Designing a nanobody against a Treponema DUF3791 domain-containing protein

The target is a DUF3791 domain-containing protein from Treponema: MSDELFQKKAEFLSWCIEEYAAEKNLNGRDVANLFSQKKVLDFLGEHYDILHTQGKAYIIETIEDFIKTEGE

The starting nanobody, numbered sequentially rather than by an antibody scheme: QGQLVESGGGLVQPGGSLRLSCADAGDDFILFRMAWYRQAPGKERELVARIKFPDRTVYADFVKGRFTISRDNAKSTLYLQMNSLKPEDTAMYYCAREGMRGGDGEYDYWGQGTRVTVSA

This is the structural model for those sequences.
Amino acid sequence: MSDELFQKKAEFLSWCIEEYAAEKNLNGRDVANLFSQKKVLDFLGEHYDILHTQGKAYIIETIEDFIKTEGE
Amino acid sequence: QGQLVESGGGLVQPGGSLRLSCADAGDDFILFRMAWYRQAPGKERELVARIKFPDRTVYADFVKGRFTISRDNAKSTLYLQMNSLKPEDTAMYYCAREGMRGGDGEYDYWGQGTRVTVSA
Repeated sequence: MSDELFQKKAEFLSWCIEEYAAEKNLNGRDVANLFSQKKVLDFLGEHYDILHTQGKAYIIETIEDFIKTEGE
Repeated sequence: QGQLVESGGGLVQPGGSLRLSCADAGDDFILFRMAWYRQAPGKERELVARIKFPDRTVYADFVKGRFTISRDNAKSTLYLQMNSLKPEDTAMYYCAREGMRGGDGEYDYWGQGTRVTVSA
């Protein structure tokens, strides 16, 4: 059960990296590095329960809002 | 959809305080960006404060720590606590629910507004 949730969160995080990369026309390695530098993965994991049920556009916009705030 | 109803406006002396409320009948309140705008006579409507998921806030420069935006997700209500009010704050204040798509300033809908008057 704990392993299943961990797997679902990991799948969600991977999906977020890939969709952000596609939306921004970036490669996945650069996005993974950006997310690591700005702690995006911790944010997405903390709010998994709400975020994983939302659409791509909302999640990308939420990530952008987070990066903007974290970078300041 | 939803309807925004502002309240809490009134006449107050300089230095006084008011708390504005905005009730939102819409679903998924926590997910939306919500904002307060104001419009003084003869001026353009301007942003006062915005709150974003999960509780990130942005304030206009003129606020200078005097106003605080907050929300109660259980009551689907947005608040603006206004302290140290000045005559320059006199305006009609509007609550807005901004769409989940697009950038800052896009809206689903506005309320009717509540009037704030600051004068001696």

All structures and binding outcomes here are computed predictions, not measurements.

Would F53L, in CDR2, strengthen the nanobody's grip on the target?

Prediction: No, it weakens the grip. Neither version has a reliable placement on the target, so contacts cannot explain the difference. The starting design remains the parent sequence, on which the next variant is built.

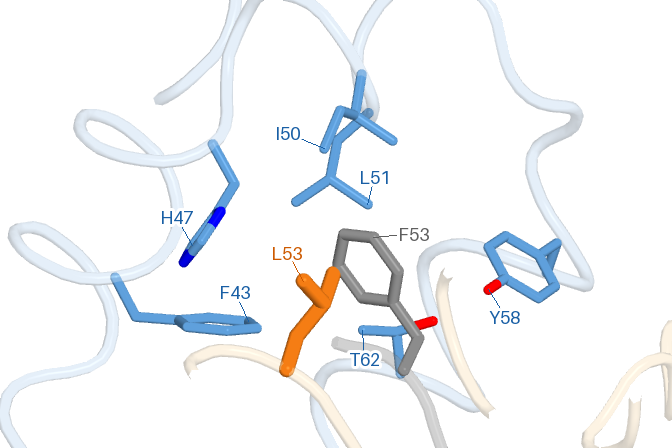
F53L near target Phe43, His47, Ile50 and Leu51, with the old side chain gray, the new one orange and target residues blue. Here and below, any dashes link polar atoms that lie close in one sampled model; some don't hold up in repeat predictions, and the text doesn't count them.

Is binding increased, decreased or unchanged by I30L and R33K in CDR1?

Prediction: About unchanged. Both substitutions conserve side-chain character, and the nanobody's placement is still uncertain. Neither is kept.

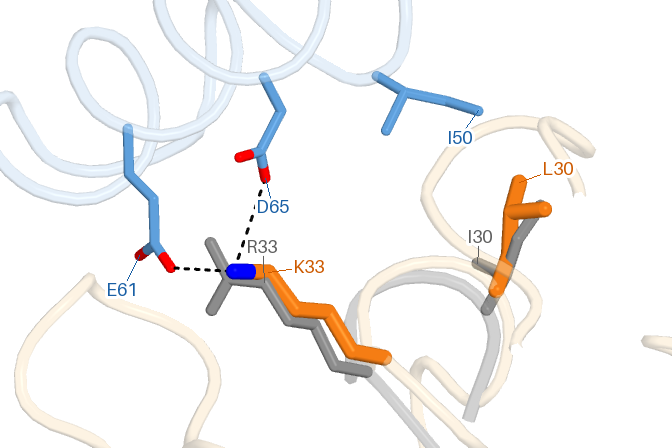
R33K and I30L with target Ile50, Glu61 and Asp65.

Suppose R33K is introduced with K52R and R56M in CDR2. What happens to binding?

Prediction: It likely improves, and a well-defined complex emerges. Binder Lys33 and Arg52 both form salt bridges with Glu61 and Asp65 on a target helix, and Arg52 hydrogen-bonds to target Thr62. Binder Met56 rests against target Asp65 and Phe66. Arginine's broad charged tip may suit this acidic patch, and methionine the aromatic ring, but their separate contributions are unknown. This variant becomes the parent sequence.

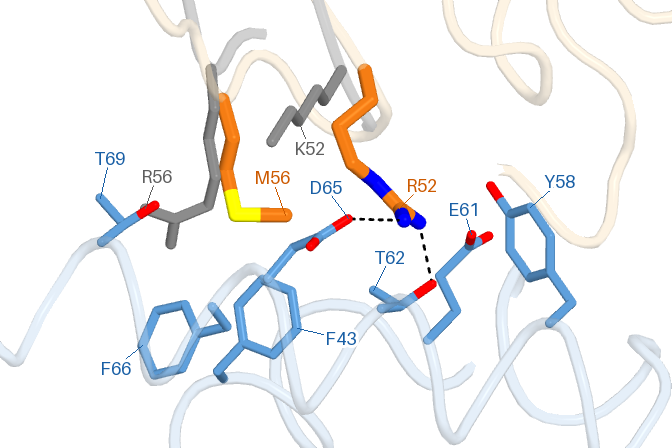
R56M and K52R with target Glu61, Thr62, Asp65 and Phe66.

Would L31W, R52E and R101F, one in each CDR, tighten the grip?

Prediction: No, they weaken it greatly, leaving no dependable complex. In the parent sequence, which stays, Leu31 lies against target Gln54 and Tyr58, while Arg101 only grazes target Ala57 and Glu61. R52E puts a negative charge where arginine pairs with target Glu61 and Asp65, so repulsion is a plausible cause.

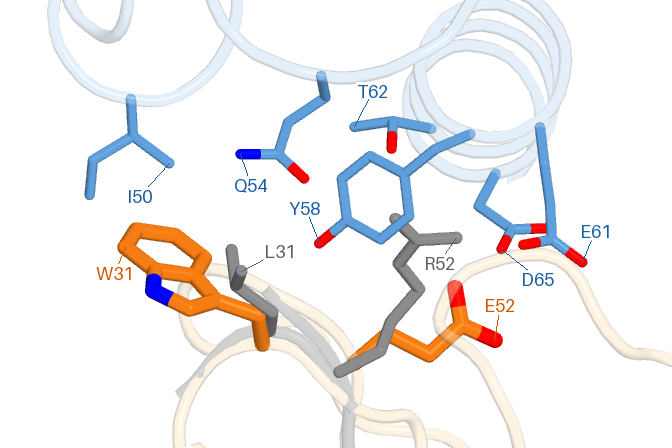
L31W and R52E overlaid on the parent complex, near target Gln54, Tyr58, Glu61 and Asp65.

Does F53T increase binding, decrease it or leave it unchanged?

Prediction: Binding decreases sharply, and the placement becomes uncertain. Binder Phe53 nestles against target His47, Ile50 and Leu51, a largely hydrophobic patch that small, polar threonine probably cannot cover. Phe53 stays.

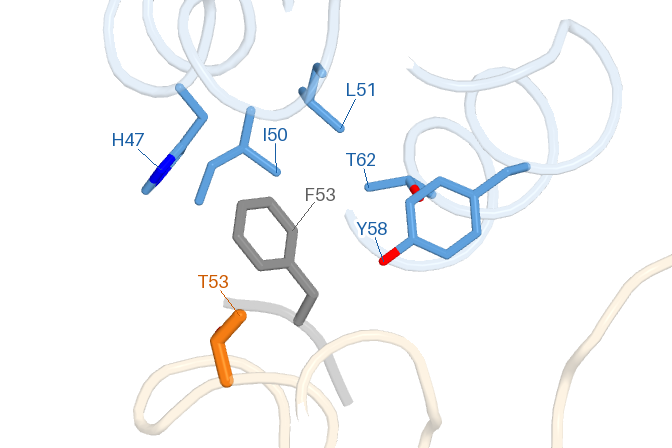
F53T overlaid on the parent complex, beside target His47, Ile50 and Leu51.

What happens if L31Y, R52K and G103R are introduced together?

Prediction: Binding probably becomes much weaker, with no clear docking position. Binder Gly103 has no steady contact to lose, whereas Leu31 and Arg52 both engage the target. Lysine keeps the charge but may not reproduce arginine's hydrogen bonding, and tyrosine may fit poorly in leucine's place. The parent sequence stands.

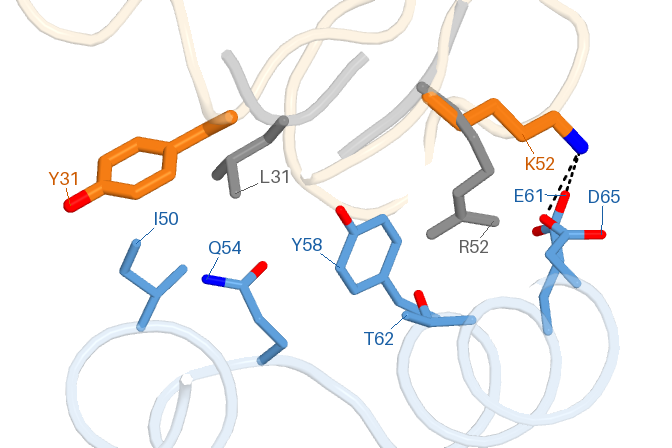
R52K and L31Y with target Gln54, Tyr58, Glu61 and Asp65.

Would F53M, P54L and R101Y strengthen the hold on the target?

Prediction: No, the hold is far weaker and the binding site unresolved. In the parent sequence, Pro54 sits against target Phe43 and His47, extending the patch that binder Phe53 covers. Exchanging adjacent rigid rings for flexible chains may loosen CDR2, though R101Y could also contribute. The variant is dropped.

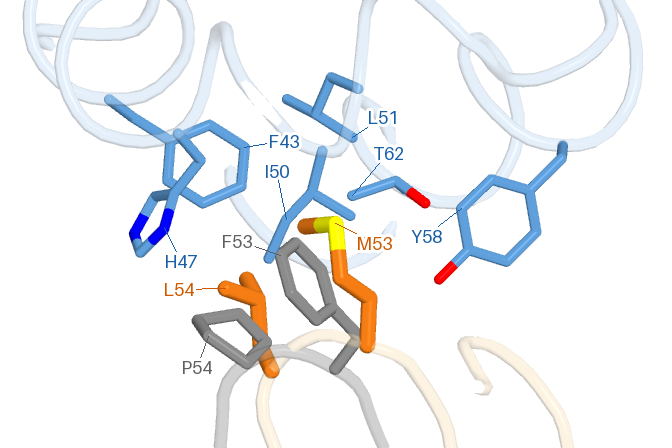
F53M and P54L with target Phe43, His47, Ile50 and Leu51.

How would you classify binding after I30Y and M100V: increased, decreased or unchanged?

Prediction: Increased. Binder Tyr30 reaches target Ile50, where isoleucine makes no lasting contact, so its ring may extend the hydrophobic interface. In CDR3, Val100 gives up methionine's contact with target Tyr58, and binder Arg101 settles there instead. Binder Lys33 loses its packing against target Glu61 but retains the salt bridge. Either substitution could be responsible, and both enter the parent sequence.

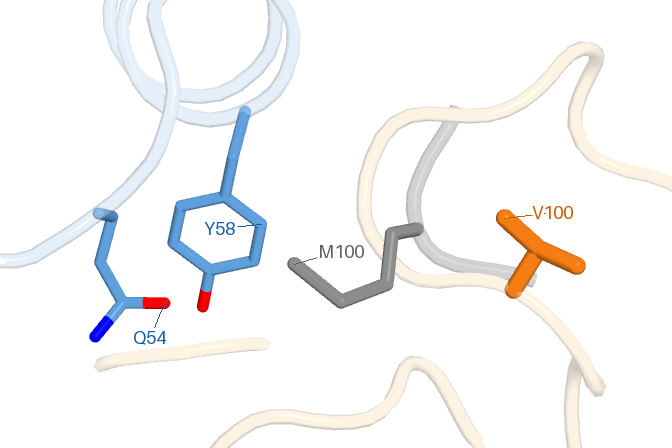
M100V near target Gln54 and Tyr58.

Suppose the binder receives K33Y and G103N. How does binding respond?

Prediction: It probably weakens. Binder Tyr33 hydrogen-bonds to target Glu61 and Asp65, but the salt bridges from binder Lys33 and Arg52 to Glu61 disappear. Those losses seem to outweigh the relief of binder Glu98 no longer lying near that like charge. Binder position 103 has no steady contact either way. Neither substitution is kept.

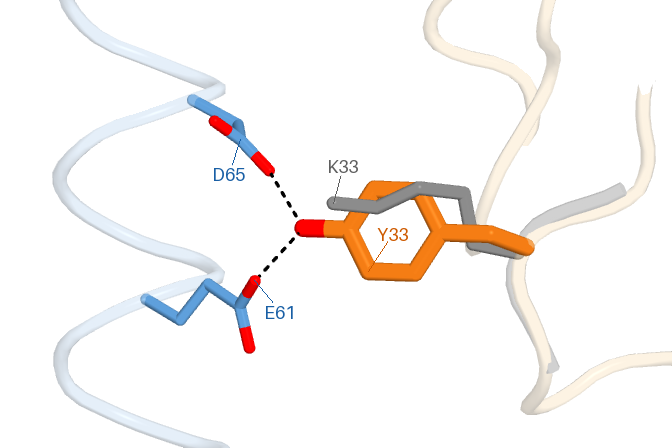
K33Y with target Glu61 and Asp65.

Would Y30V with F53S give a firmer grip?

Prediction: No, a much weaker one, and the nanobody docks differently. Binder Val30 meets target Phe43 and His47 rather than Ile50, while binder Ser53 lies against target Asp65, away from phenylalanine's hydrophobic patch. Losing both aromatic rings probably removes support for the earlier orientation. The parent sequence is retained.

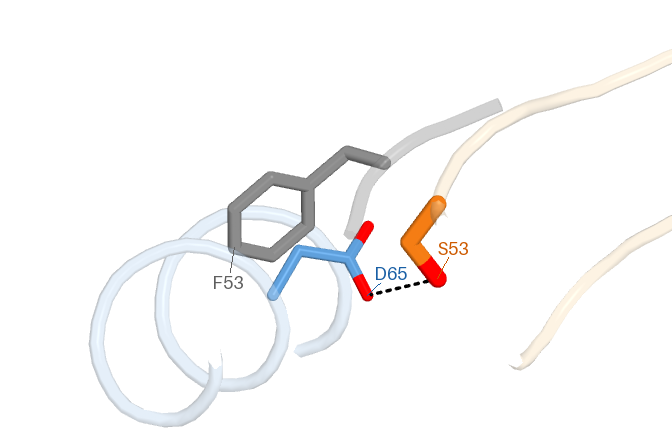
F53S near target Asp65, with the parent binder overlaid on the new pose.

Is binding increased, decreased or unchanged with L31Y, P54L and G102F?

Prediction: Greatly decreased, with no reliable complex. In the parent sequence, Leu31 makes a backbone hydrogen bond with target Tyr58, Pro54 meets target Phe43 and His47, and Gly102 skims target Ala57, Tyr58 and Glu61. Every replacement is bulkier, so crowding or altered loop shape may be responsible. None is carried forward.

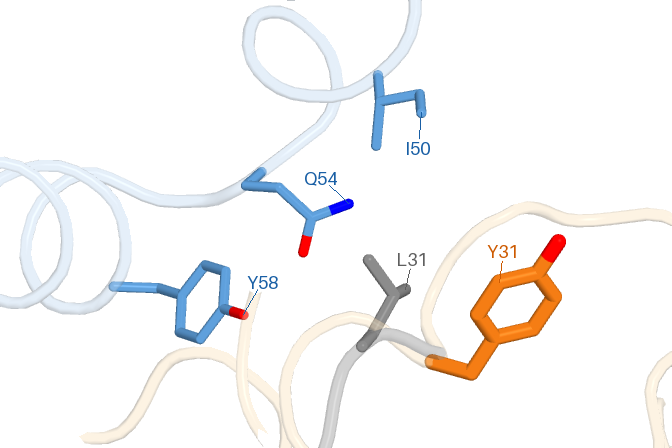
L31Y with target Ile50, Gln54 and Tyr58.

What would R52I and F53M do to binding?

Prediction: It would probably weaken severely, and no clear placement remains. Isoleucine cannot form arginine's salt bridges to target Glu61 and Asp65, and methionine lacks the flat ring that meets target His47, Ile50 and Leu51. Both patches likely suffer, and the parent sequence stays.

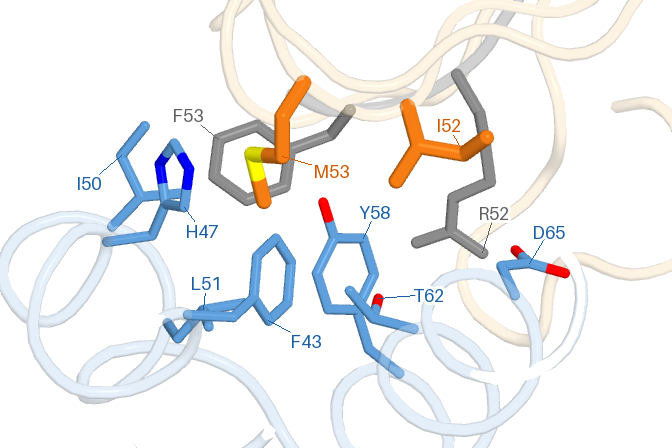
F53M and R52I with target His47, Ile50, Leu51, Thr62 and Asp65.

Would L31S and F53I strengthen binding?

Prediction: No, they weaken it greatly, leaving the docking uncertain. Isoleucine preserves the hydrophobicity of binder Phe53, so the result hints that shape also matters against target His47, Ile50 and Leu51. However, L31S may disturb the backbone hydrogen bond with target Tyr58. This variant is set aside.

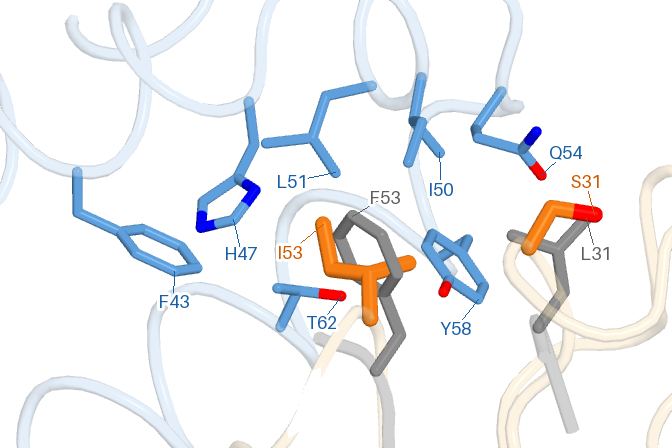
F53I and L31S with target His47, Ile50, Leu51 and Tyr58.

Does F32N, in CDR1, raise binding, lower it or leave it unchanged?

Prediction: It raises binding, although neither residue steadily touches the target. Binder Val100 now packs against target Ala57, Tyr58 and Glu61, binder Arg101 leaves Tyr58, and binder Glu98 no longer sits close to Glu61. The benefit appears indirect, perhaps through repositioning CDR3. F32N joins the parent sequence.

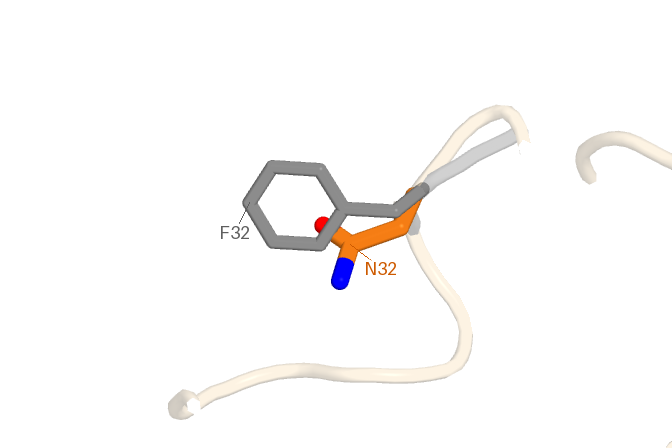
F32N, with no target residue close enough to draw.

Suppose V58K in CDR2 is combined with E106N in CDR3. What happens to binding?

Prediction: It probably weakens. Neither position has a steady contact before or after, yet binder Val100 loses target Ala57, and binder Arg101 loses its packing and backbone hydrogen bond with target Glu61. This suggests an unfavorable shift in CDR3. The parent sequence stands.

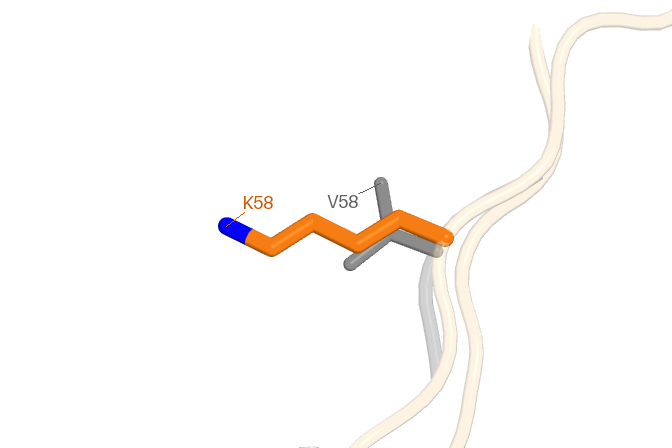
V58K, with no target residue within drawing range.

Would G103S and D108T, both in CDR3, tighten the grip?

Prediction: Yes, they strengthen binding, though the contacts do not show why. Binder Ser103 only brushes target Ala57, as glycine does, and binder position 108 has no lasting contact in either form. Both substitutions are carried forward.

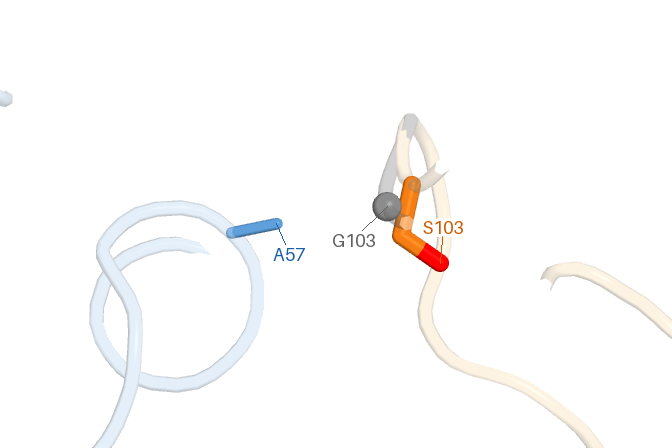
G103S beside target Ala57.

How would you classify binding after R52N and R101T: increased, decreased or unchanged?

Prediction: Greatly decreased. In the parent sequence, both arginines form salt bridges with target Glu61 and Asp65, and Arg101 also reaches target Glu64. Binder Asn52 hydrogen-bonds to Asp65 and binder Thr101 to Glu61, but neutral polar groups appear to be poor substitutes for positive charge here. The variant is not kept.

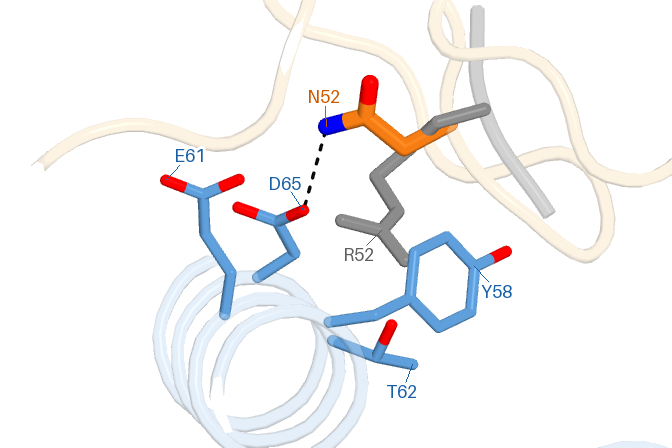
R52N with target Tyr58, Glu61, Thr62 and Asp65.

The best design carries I30Y, F32N, R33K, K52R, R56M, M100V, G103S and D108T. It has a confidently modelled interface and is predicted to bind far better than the start: QGQLVESGGGLVQPGGSLRLSCADAGDDFYLNKMAWYRQAPGKERELVARIRFPDMTVYADFVKGRFTISRDNAKSTLYLQMNSLKPEDTAMYYCAREGVRGSDGEYTYWGQGTRVTVSA

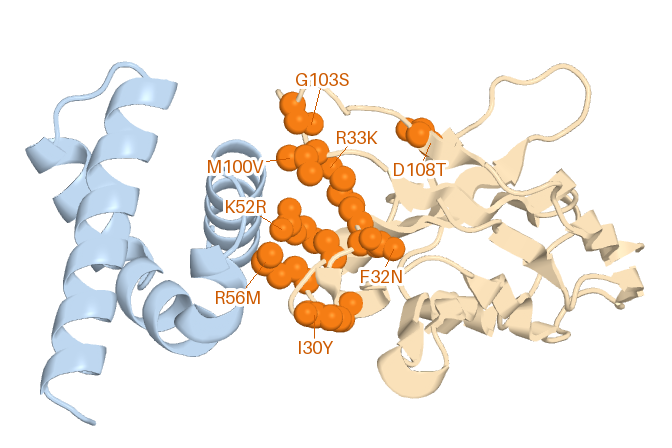
The final complex, with the target pale blue, the binder pale orange and side chains that differ from the start as orange spheres.

The predictions favor positive side chains facing the target's acidic Glu61, Glu64 and Asp65, supplied by binder Lys33, Arg52 and Arg101. They also favor rings against the patch formed by target Phe43, His47, Ile50 and Leu51, supplied by binder Tyr30, Phe53 and Pro54. The evidence is clearest for Phe53, since the others change only in combination. Around these, hydrophobic binder residues complete the interface: Leu31 and Val100 near target Tyr58, and Met56 against target Phe66. Away from direct contact, the predictions prefer binder Asn32 to phenylalanine, and favor Ser103 with Thr108 as a pair.

They argue against replacing binder Phe53, even with another hydrophobic residue, and against trading salt bridges for neutral hydrogen bonds. Less certainly, they discourage extra bulk at binder positions 31, 54 and 102. A more positive binder is not enough in itself: the predictions favor charge placed where it can pair with the target's acidic helix.